# Reading a nanobody interface with a GIY-YIG domain protein

Target, a GIY-YIG domain-containing protein from Petrotogaceae: MNTGSYILLIKVKDDFEIDIRHRKVLIKEGLYAYIGSAMKNLHQRVGRHLTFKEKQNKQHWHIDKILEKEESQIIFVSMVPSLNRLEERISKKFSLSFDYIENFGSTDLRVKSNFYIIDDIDAFFQIIKTIVVKAQF

Starting nanobody: QVQLQESGGGLVQAGGSLRLSCAASGSNFKIYLDGWYRQAPGKEREFVAAITSDGITVYRDSVKGRFTISRDNAKNTVYLQMNSLKPEDTAVYYCAAFVLVDDNVRYYWGQGTQVTVSS

Backbone model:
């Protein structure tokens, strides 16, 4: 199945600023999770994120501002094949455990962010297990 | 198209060491991310460690300082050095790789290798 949602775990090695919705946002050193969906070409969408710096693609999403930085690197990926967009449901699970970068991501979702601050790596992987292993096919 | 094969498991006493290897084979692929996972009897598979193609690592908290993940890009092989082993480390250990094949990303799993730590 080449449709569904995905989760990127991103390591930020040093602080940097980005511009989101006309505001400067400080991204501190640490771990972050980004949640997205692709209802076409899921594997190609994830491939685009993995190769973003290498191919220097044109920016389309807020996550591209993170991925262009030399300080940032994707260190883990999970894909959740589905006929439906699951990023709102997945984001709600993350919001129960983690703080977030406000107003990050698409405005058509009923969540405050798709970009979460991961201060507990074991908690992150517990959520991944819940999504991937038990029921998110 | 890509196959992963783990090796290096076995029986060891608590406090001992083992080194796991995971060799990737196939044609025309690039590995972006390697990881080790484990599954104890009656439990769900859990993350152990991961390493990127440029050598950036992440570990679950319970294995930090005891386990070291490393890779040899020339051999397409990832290693897990496990020191100071405890009975709770007993599990089947699986390697996984996130691979770019023909501009598509794919995720591959090995068949697993048994690690048994006796007290």
């Amino acid at each position: 199945m080449n449709t569904g949602s995905y989760i990127l775990l991103i390591k930020v090695k040093d602080d940097f600023e980005i511009d989101i919705r006309h505001r400067k946002v400080l991204i501190k050193e640490g771990l972050y999770a980004y949640i997205g969906s692709a209802m076409k070409n899921l594997h190609q969408r994830v491939g685009r994120h993995l190769t973003f710096k290498e191919k220097q693609n044109k920016q389309h999403w807020h996550i591209d501002k993170i991925l262009e930085k030399e300080e940032s690197q994707i260190i883990f990926v999970s894909m959740v094949p589905s006929l439906n967009r699951l990023e709102e449901r997945i984001s709600k699970k993350f919001s129960l455990s983690f703080d977030y970068i406000e107003n990050f991501g698409s405005t058509d979702l009923r969540v405050k962010s798709n970009f979460y601050i991961i201060d507990d790596i074991d908690a992150f992987f517990q959520i991944i297990k819940t999504i991937v292993v038990k029921a998110q096919f | 198209q890509v196959q992963l094969q783990e090796s290096g498991g076995g029986l060891v006493q608590a406090g001992g060491s083992l080194r796991l290897s995971c060799a990737a084979s196939g044609s025309n692929f690039k590995i972006y991310l390697d990881g080790w996972y484990r599954q104890a009897p009656g439990k769900e598979r859990e993350f152990v460690a991961a390493i990127t193609s440029d050598g950036i690592t992440v570990y679950r908290d319970s294995v930090k300082g005891r386990f070291t993940i490393s890779r040899d890009n020339a051999k397409n092989t990832v290693y897990l050095q496990m020191n100071s082993l405890k009975p709770e480390d007993t599990a089947v250990y699986y390697c996984a790789a996130f691979v770019l094949v023909d501009d598509n990303v794919r995720y591959y799993w090995g068949q697993g290798t048994q690690v048994t730590v006796s007290s």

The site centres on a hydrophobic patch: target strand residues Ile75, Phe76, Val77 and Met79, with helical Val46 and Leu50. Binder Leu33, Phe98 and Val105 cover it, while binder Val58 and Phe47 reach target Ile121 and Phe125. Polar target residues, including Glu54 and Gln73, lie around it.

Numbering is sequential along each chain and follows no antibody scheme. All structures and binding outcomes here are computed predictions, untested by experiment. Each mutant is compared with its parent, the best design so far.

## Thr52Gln

What happens when Thr52, in the binder's CDR2 loop, becomes a longer glutamine?

Result: The mutation is predicted to impair binding. Threonine rests against target Gln73 and Ile75, and glutamine may be too long for that space, though the mutant cannot be placed reliably. The parent stays.

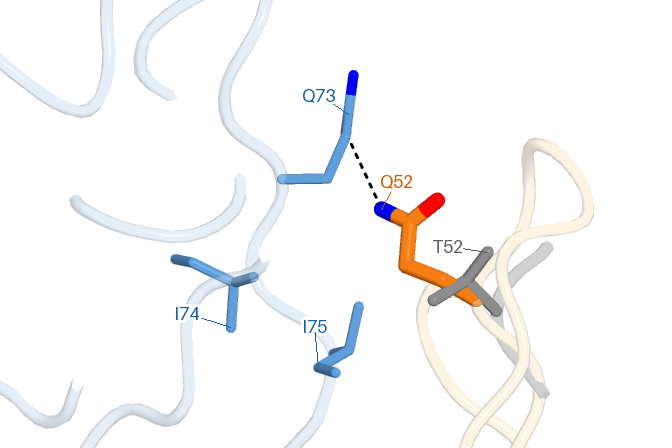
Thr52Gln is shown with the old side chain in gray, the new in orange, and target Gln73, Ile74 and Ile75 in blue. In every panel, a dashed line is a polar contact in that particular model; the text goes by what most predictions agree on, which may be fewer bonds.

## Phe98Tyr

How does adding a hydroxyl to Phe98 in CDR3 affect the design?

Result: It is predicted to improve binding, and this mutant becomes the parent. Phenylalanine touches target Val46, Leu50, Val77 and Met79. Tyrosine keeps only Val77 but hydrogen-bonds to its backbone, which may outweigh the lost packing in this setting.

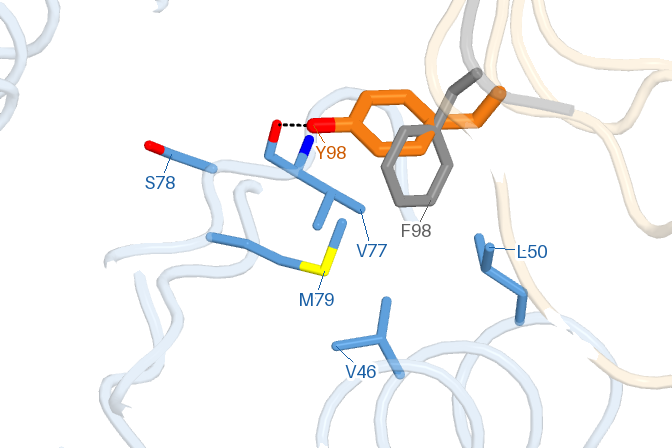
Phe98Tyr appears with target Val46, Leu50, Val77, Ser78 and Met79.

## Thr52Asn

How does asparagine, a shorter amide than glutamine, fare at binder position 52?

Result: Asparagine is predicted to boost binding and is carried forward. It keeps the hydrogen bond that threonine makes to target Gln73 in this parent, and trades packing for a bond to the Ile74 backbone. A short amide seems well matched to this strand's exposed polar groups.

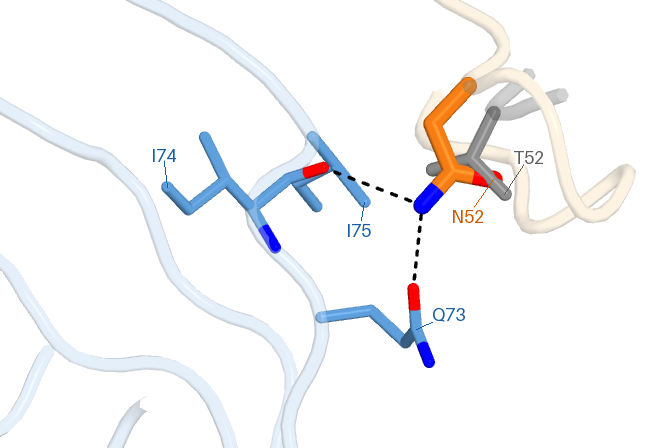
Thr52Asn is drawn beside target Gln73, Ile74 and Ile75.

## Asn52Gln

What follows from lengthening that amide by one methylene group?

Result: This is predicted to diminish binding sharply, so Asn52 stays. The hydrogen bonds to target Gln73 and Ile74 vanish, and glutamine only grazes the strand. Since the functional group is unchanged, reach and geometry are the likely cause.

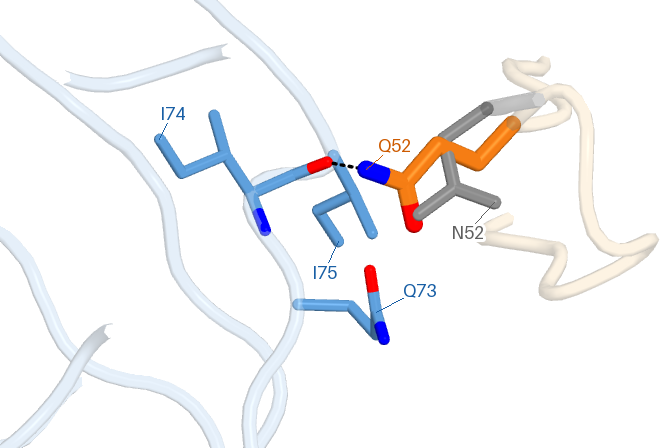
Asn52Gln is shown with target Gln73, Ile74 and Ile75.

## Lys30Arg

Does it matter which positive side chain occupies position 30 in CDR1?

Result: Arginine is predicted to be tolerated, with binding about the same, and the parent keeps lysine. Either residue forms a salt bridge with target Glu54, suggesting that the shape of the charged group matters little.

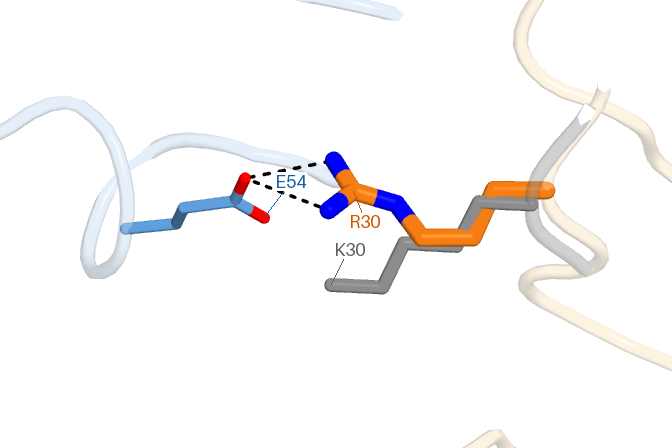
Lys30Arg appears beside target Glu54.

## Val105Tyr

What does a large aromatic ring do in place of Val105 in CDR3?

Result: Predicted binding is essentially unchanged, and valine stays. Tyrosine leaves target Leu50 for His43 and Gly47, and its backbone bonds to His43. Binder Tyr107 takes over from Tyr98 in bonding to the target Val77 backbone, while binder Tyr32 loses its bond to target Glu54. Gains and losses may cancel.

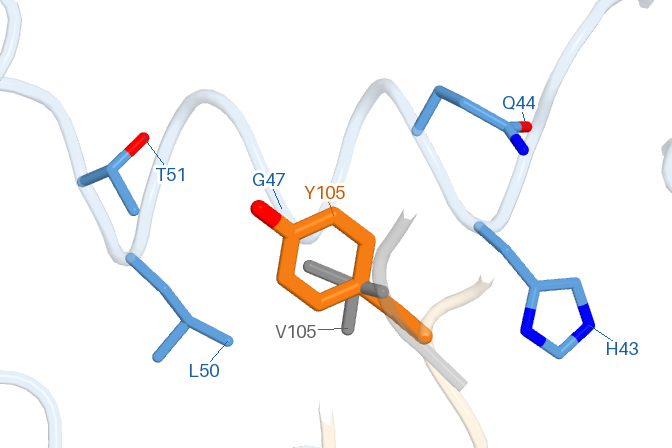
Val105Tyr is drawn with target His43, Gln44, Gly47, Leu50 and Thr51.

## Tyr32Asn and Ala50Phe

What if Tyr32 in CDR1 shrinks to asparagine while Ala50 in CDR2 grows to phenylalanine?

Result: The pair is predicted to be severely damaging and is dropped. Tyrosine's contacts with target Leu50, Thr51 and Glu54 disappear, and asparagine finds no lasting partner. Binder Phe50 reaches target Ile75 and Phe76, where alanine only brushed Ile75. Lost aromatic packing, crowding by the new ring, or both could be responsible.

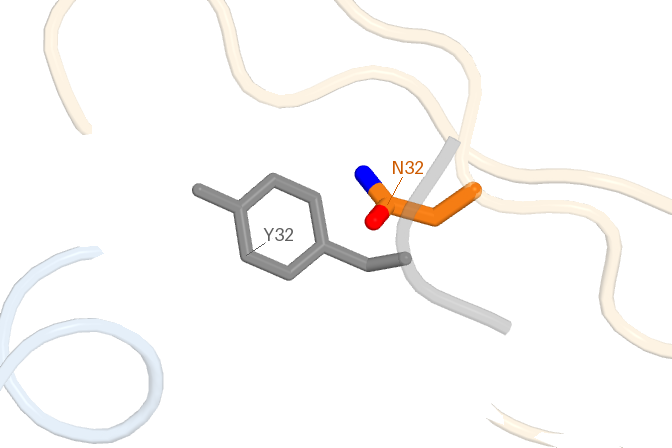
Tyr32Asn is shown with the old binder laid onto the new pose and no target residue near enough to draw.

## Val58Asn

How does the design respond to polar asparagine in place of Val58 in CDR2?

Result: The mutation is predicted to impair binding greatly, so valine remains. It sits against target Ile75 and Ile121, whereas the mutant has no dependable modelled position. An amide would probably give up water there without finding hydrogen-bond partners.

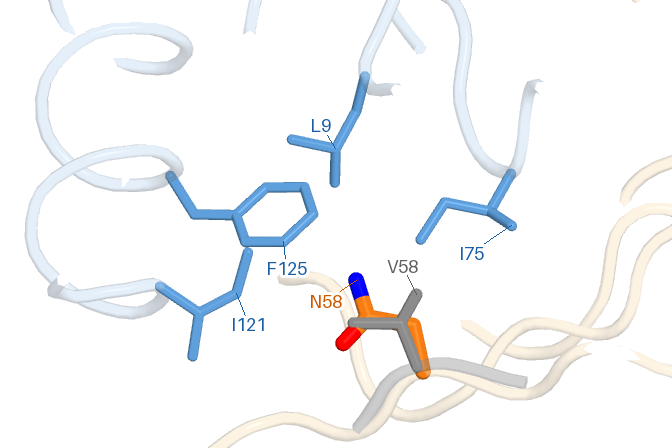
Val58Asn is laid onto the parent's pose beside target Leu9, Ile75, Ile121 and Phe125.

## Leu33Phe

What is the effect of exchanging Leu33 in CDR1 for phenylalanine?

Result: The exchange is predicted to diminish binding and is not kept. Both side chains touch target Leu50 and Ile74 through Val77, so their contacts do not explain the difference. Elsewhere, binder Tyr32 loses target Thr51, hinting that the rigid ring disturbs its neighbour.

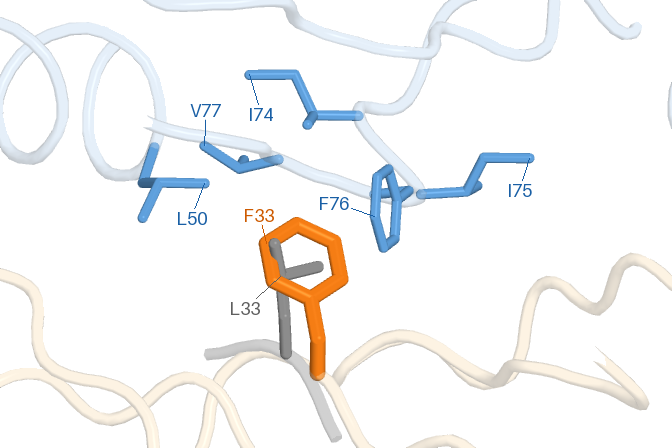
Leu33Phe appears with target Leu50 and Ile74 through Val77.

## Asn52Lys and Asn104Tyr

How does the binder fare with lysine at CDR2 position 52 and tyrosine at CDR3 position 104?

Result: Together they are predicted to be highly damaging, and the parent stands. In the parent, Asn52 bonds to target Gln73 and Ile74, and Asn104 to target Gln44. Losing those bonds is a plausible cause, but the mutant's placement is uncertain and neither mutation is tested alone.

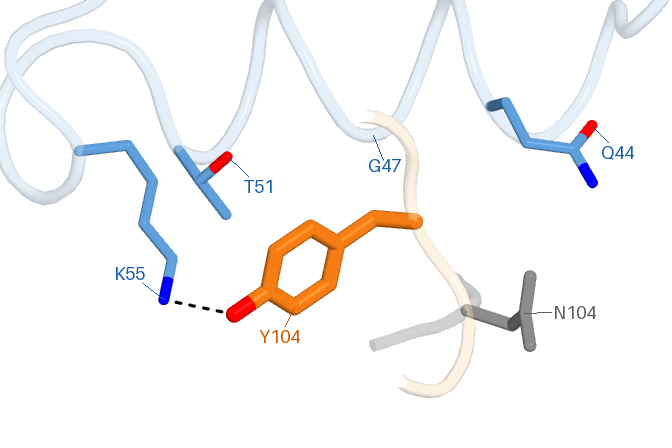
Asn104Tyr is drawn with target Gln44, Gly47, Thr51 and Lys55.

## Asn52Arg

What does arginine alone do at binder position 52?

Result: It is predicted to impair binding, so asparagine is retained. Arginine leans on target Gln73 without reproducing the hydrogen bonds to that residue or the Ile74 backbone. Its polar tip probably lies too far out, and binder Leu33 and Ile56 also lose some packing.

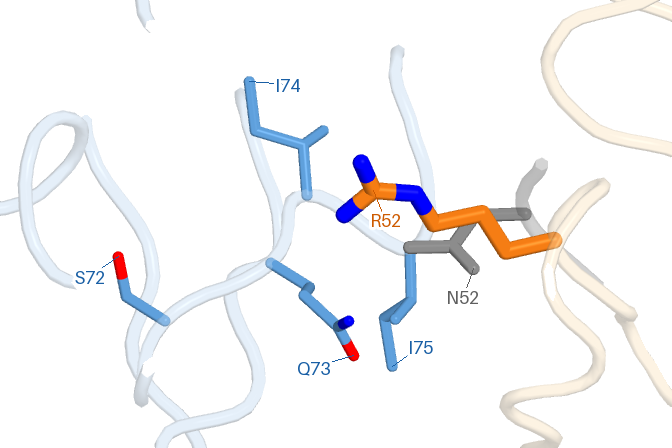
Asn52Arg is shown beside target Ser72 through Ile75.

## Tyr32Lys and Val58Asn

What happens when lysine replaces Tyr32 in CDR1 alongside asparagine at CDR2 position 58?

Result: The combination is predicted to diminish binding steeply and is set aside. It removes the ring lying against target Leu50, Thr51 and Glu54 and the valine touching Ile75 and Ile121, and no trustworthy pose emerges. Val58Asn alone carries a large predicted penalty, so the lysine's share is unknown.

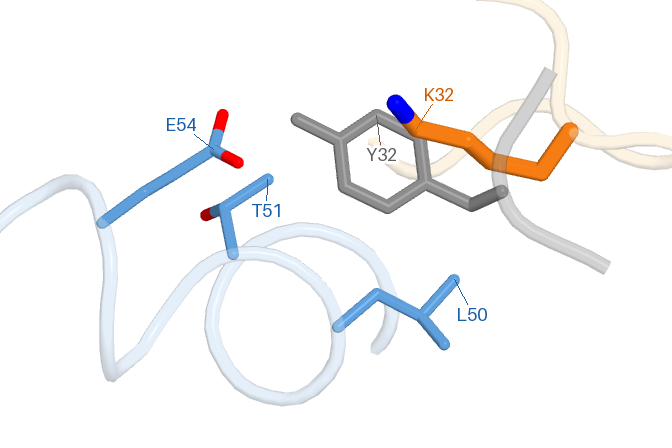
Tyr32Lys is laid onto the parent's pose near target Leu50, Thr51 and Glu54.

## Leu33Tyr and Tyr98Phe

What if CDR1 gains a tyrosine at 33 while CDR3 returns to phenylalanine at 98?

Result: This pair is predicted to be damaging, and neither mutation is kept. The hydrogen bond to the target Val77 backbone passes from binder position 98 to Tyr33, which lacks leucine's contacts with target Leu50 and Ile74. Phe98 covers target Leu50, Val77 and Met79, but binder Asn52 loses its bond to target Gln73. Keeping a bond to Val77 is apparently not enough.

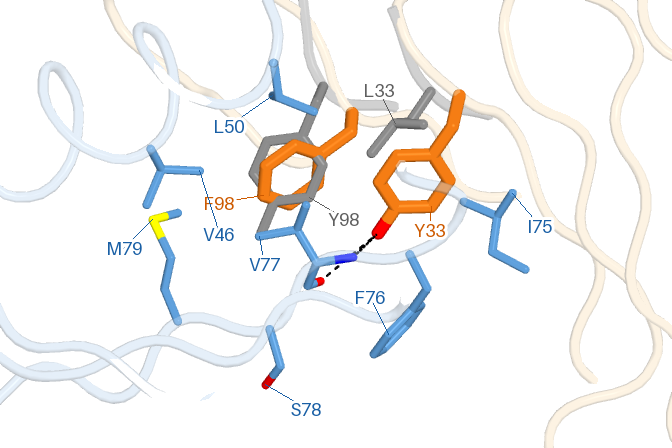
Leu33Tyr and Tyr98Phe appear with target Val46, Leu50 and Ile75 through Met79.

## Ile56Val and Val105Phe

How does trimming Ile56 to valine in CDR2 combine with enlarging Val105 to phenylalanine in CDR3?

Result: The combination is predicted to be advantageous and becomes the parent. Val56 keeps target Lys11 and Gln73 but releases Lys13 and Ile75. Phe105 retains target Leu50, unlike the earlier tyrosine, and adds Gly47 and a bond from its own backbone to His43. Binder Tyr107 replaces Tyr98 in bonding to the target Val77 backbone. Broader helix coverage may help, though neither mutation can be credited alone.

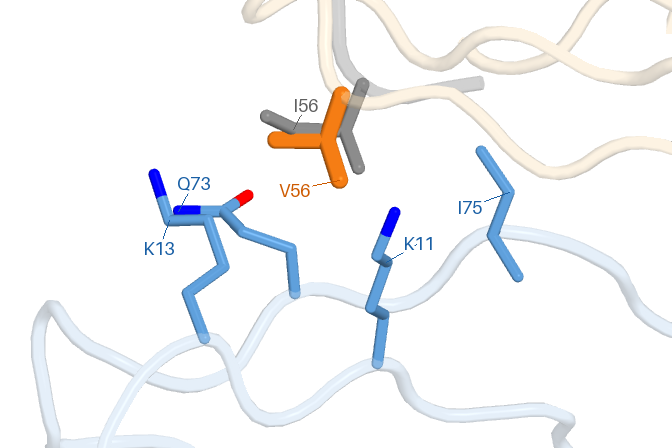
Ile56Val is drawn with target Lys11, Lys13, Gln73 and Ile75.

## Tyr98Phe and Tyr107Trp

Within CDR3, what comes of pairing phenylalanine at 98 with tryptophan at 107?

Result: The pair is predicted to boost binding greatly, and both mutations are carried forward. Trp107 preserves the bond to the target Val77 backbone and shifts its packing to Phe76 and Phe137. Phe98 adds target Val77 to its contacts with Val46, Leu50 and Met79. With position 107 supplying the bond, a hydroxyl at 98 may be unnecessary, although the two effects are not separated.

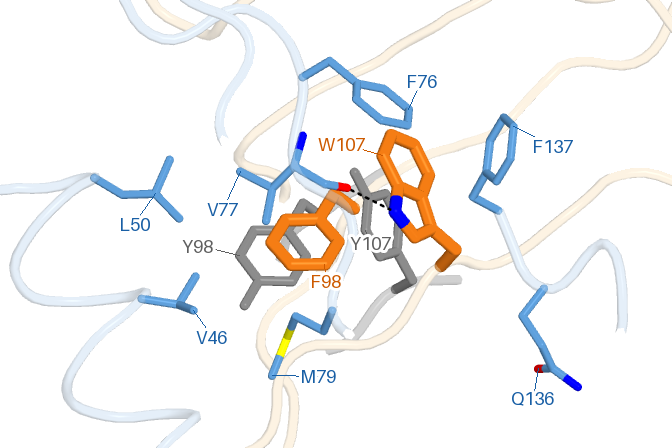
Tyr98Phe and Tyr107Trp are shown with target Val46, Leu50, Phe76, Val77, Met79 and Phe137.

## Asp54Thr

What changes when neutral threonine replaces Asp54 in CDR2?

Result: The mutation is predicted to be tolerated without clear gain, so aspartate stays. Threonine loses packing against target Gln73 but still hydrogen-bonds to it, suggesting that the negative charge is dispensable.

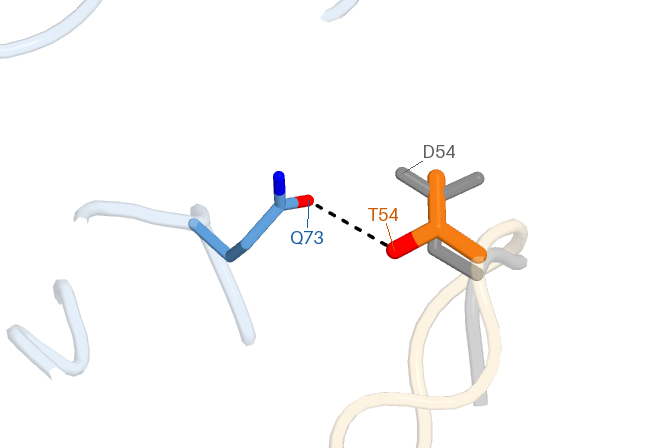
Asp54Thr appears beside target Gln73.

## Trp107Gln

How does glutamine, also a hydrogen-bond donor, compare with Trp107 in CDR3?

Result: Glutamine is predicted to impair binding severely, and tryptophan remains. Packing against target Phe76 and Phe137 and the bond to the Val77 backbone give way to glancing contact with Met79 and Gln136. The binder framework also loses contacts with target Phe125 and Lys129, so the ring may steady the wider interface.

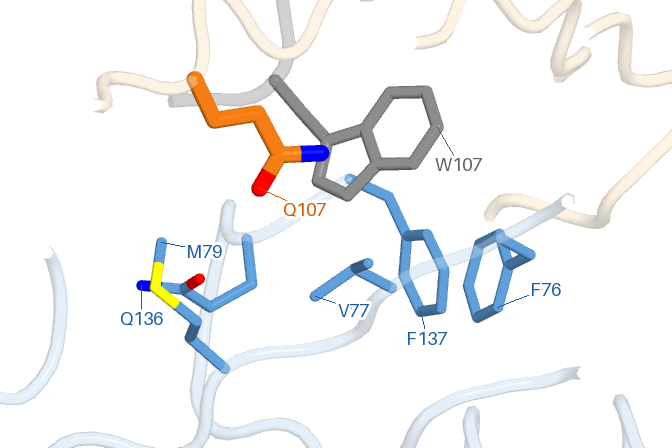
Trp107Gln is drawn with target Phe76, Val77, Met79, Gln136 and Phe137.

## What this target wants from a binder

The best design overall is the Tyr98Phe and Tyr107Trp mutant: QVQLQESGGGLVQAGGSLRLSCAASGSNFKIYLDGWYRQAPGKEREFVAAINSDGVTVYRDSVKGRFTISRDNAKNTVYLQMNSLKPEDTAVYYCAAFVLVDDNFRWYWGQGTQVTVSS

It differs from the start by Thr52Asn, Ile56Val, Val105Phe and Tyr107Trp, with position 98 back at phenylalanine. Together these mutations are predicted to improve binding greatly, and the interface is modelled with confidence.

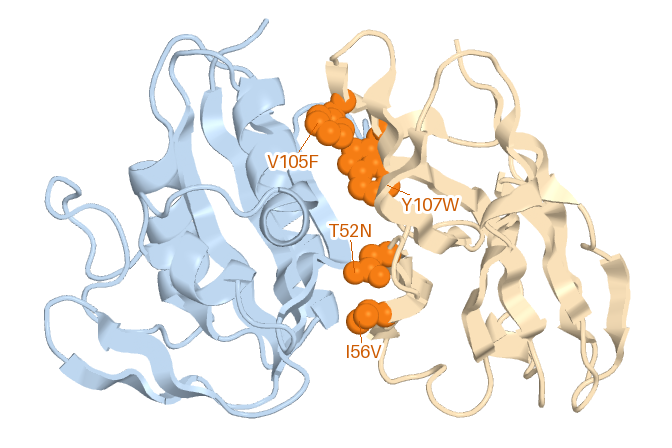
The whole final complex shows the target in pale blue, the binder in pale orange, and side chains that differ from the start as orange spheres.

The predictions favor hydrophobic cover for the target's strands and neighbouring helices. Aliphatic binder Leu33 and Val58 meet target Ile75, while aromatic Tyr32, Phe98 and Phe105 gather around target Leu50. Binder Trp107 lies against target Phe76 and Phe137. The framework extends the interface, with Tyr37 and Phe47 on target Phe125 and salt bridges from Glu44 and Arg60 to target Lys129 and Asp122, respectively.

They also favor well-placed hydrogen bonds to the target backbone, from a short amide at binder position 52 to Ile74 and from an aromatic donor at 107 to Val77. Binder positions 30 and 54 accept the tested substitutions, which preserve their polar contacts. The changes to avoid, according to the predictions, are long side chains at 52, an aromatic ring at 33, and a polar amide at 58 or 107. Replacing Tyr32 also looks risky, though it is tested only alongside other mutations.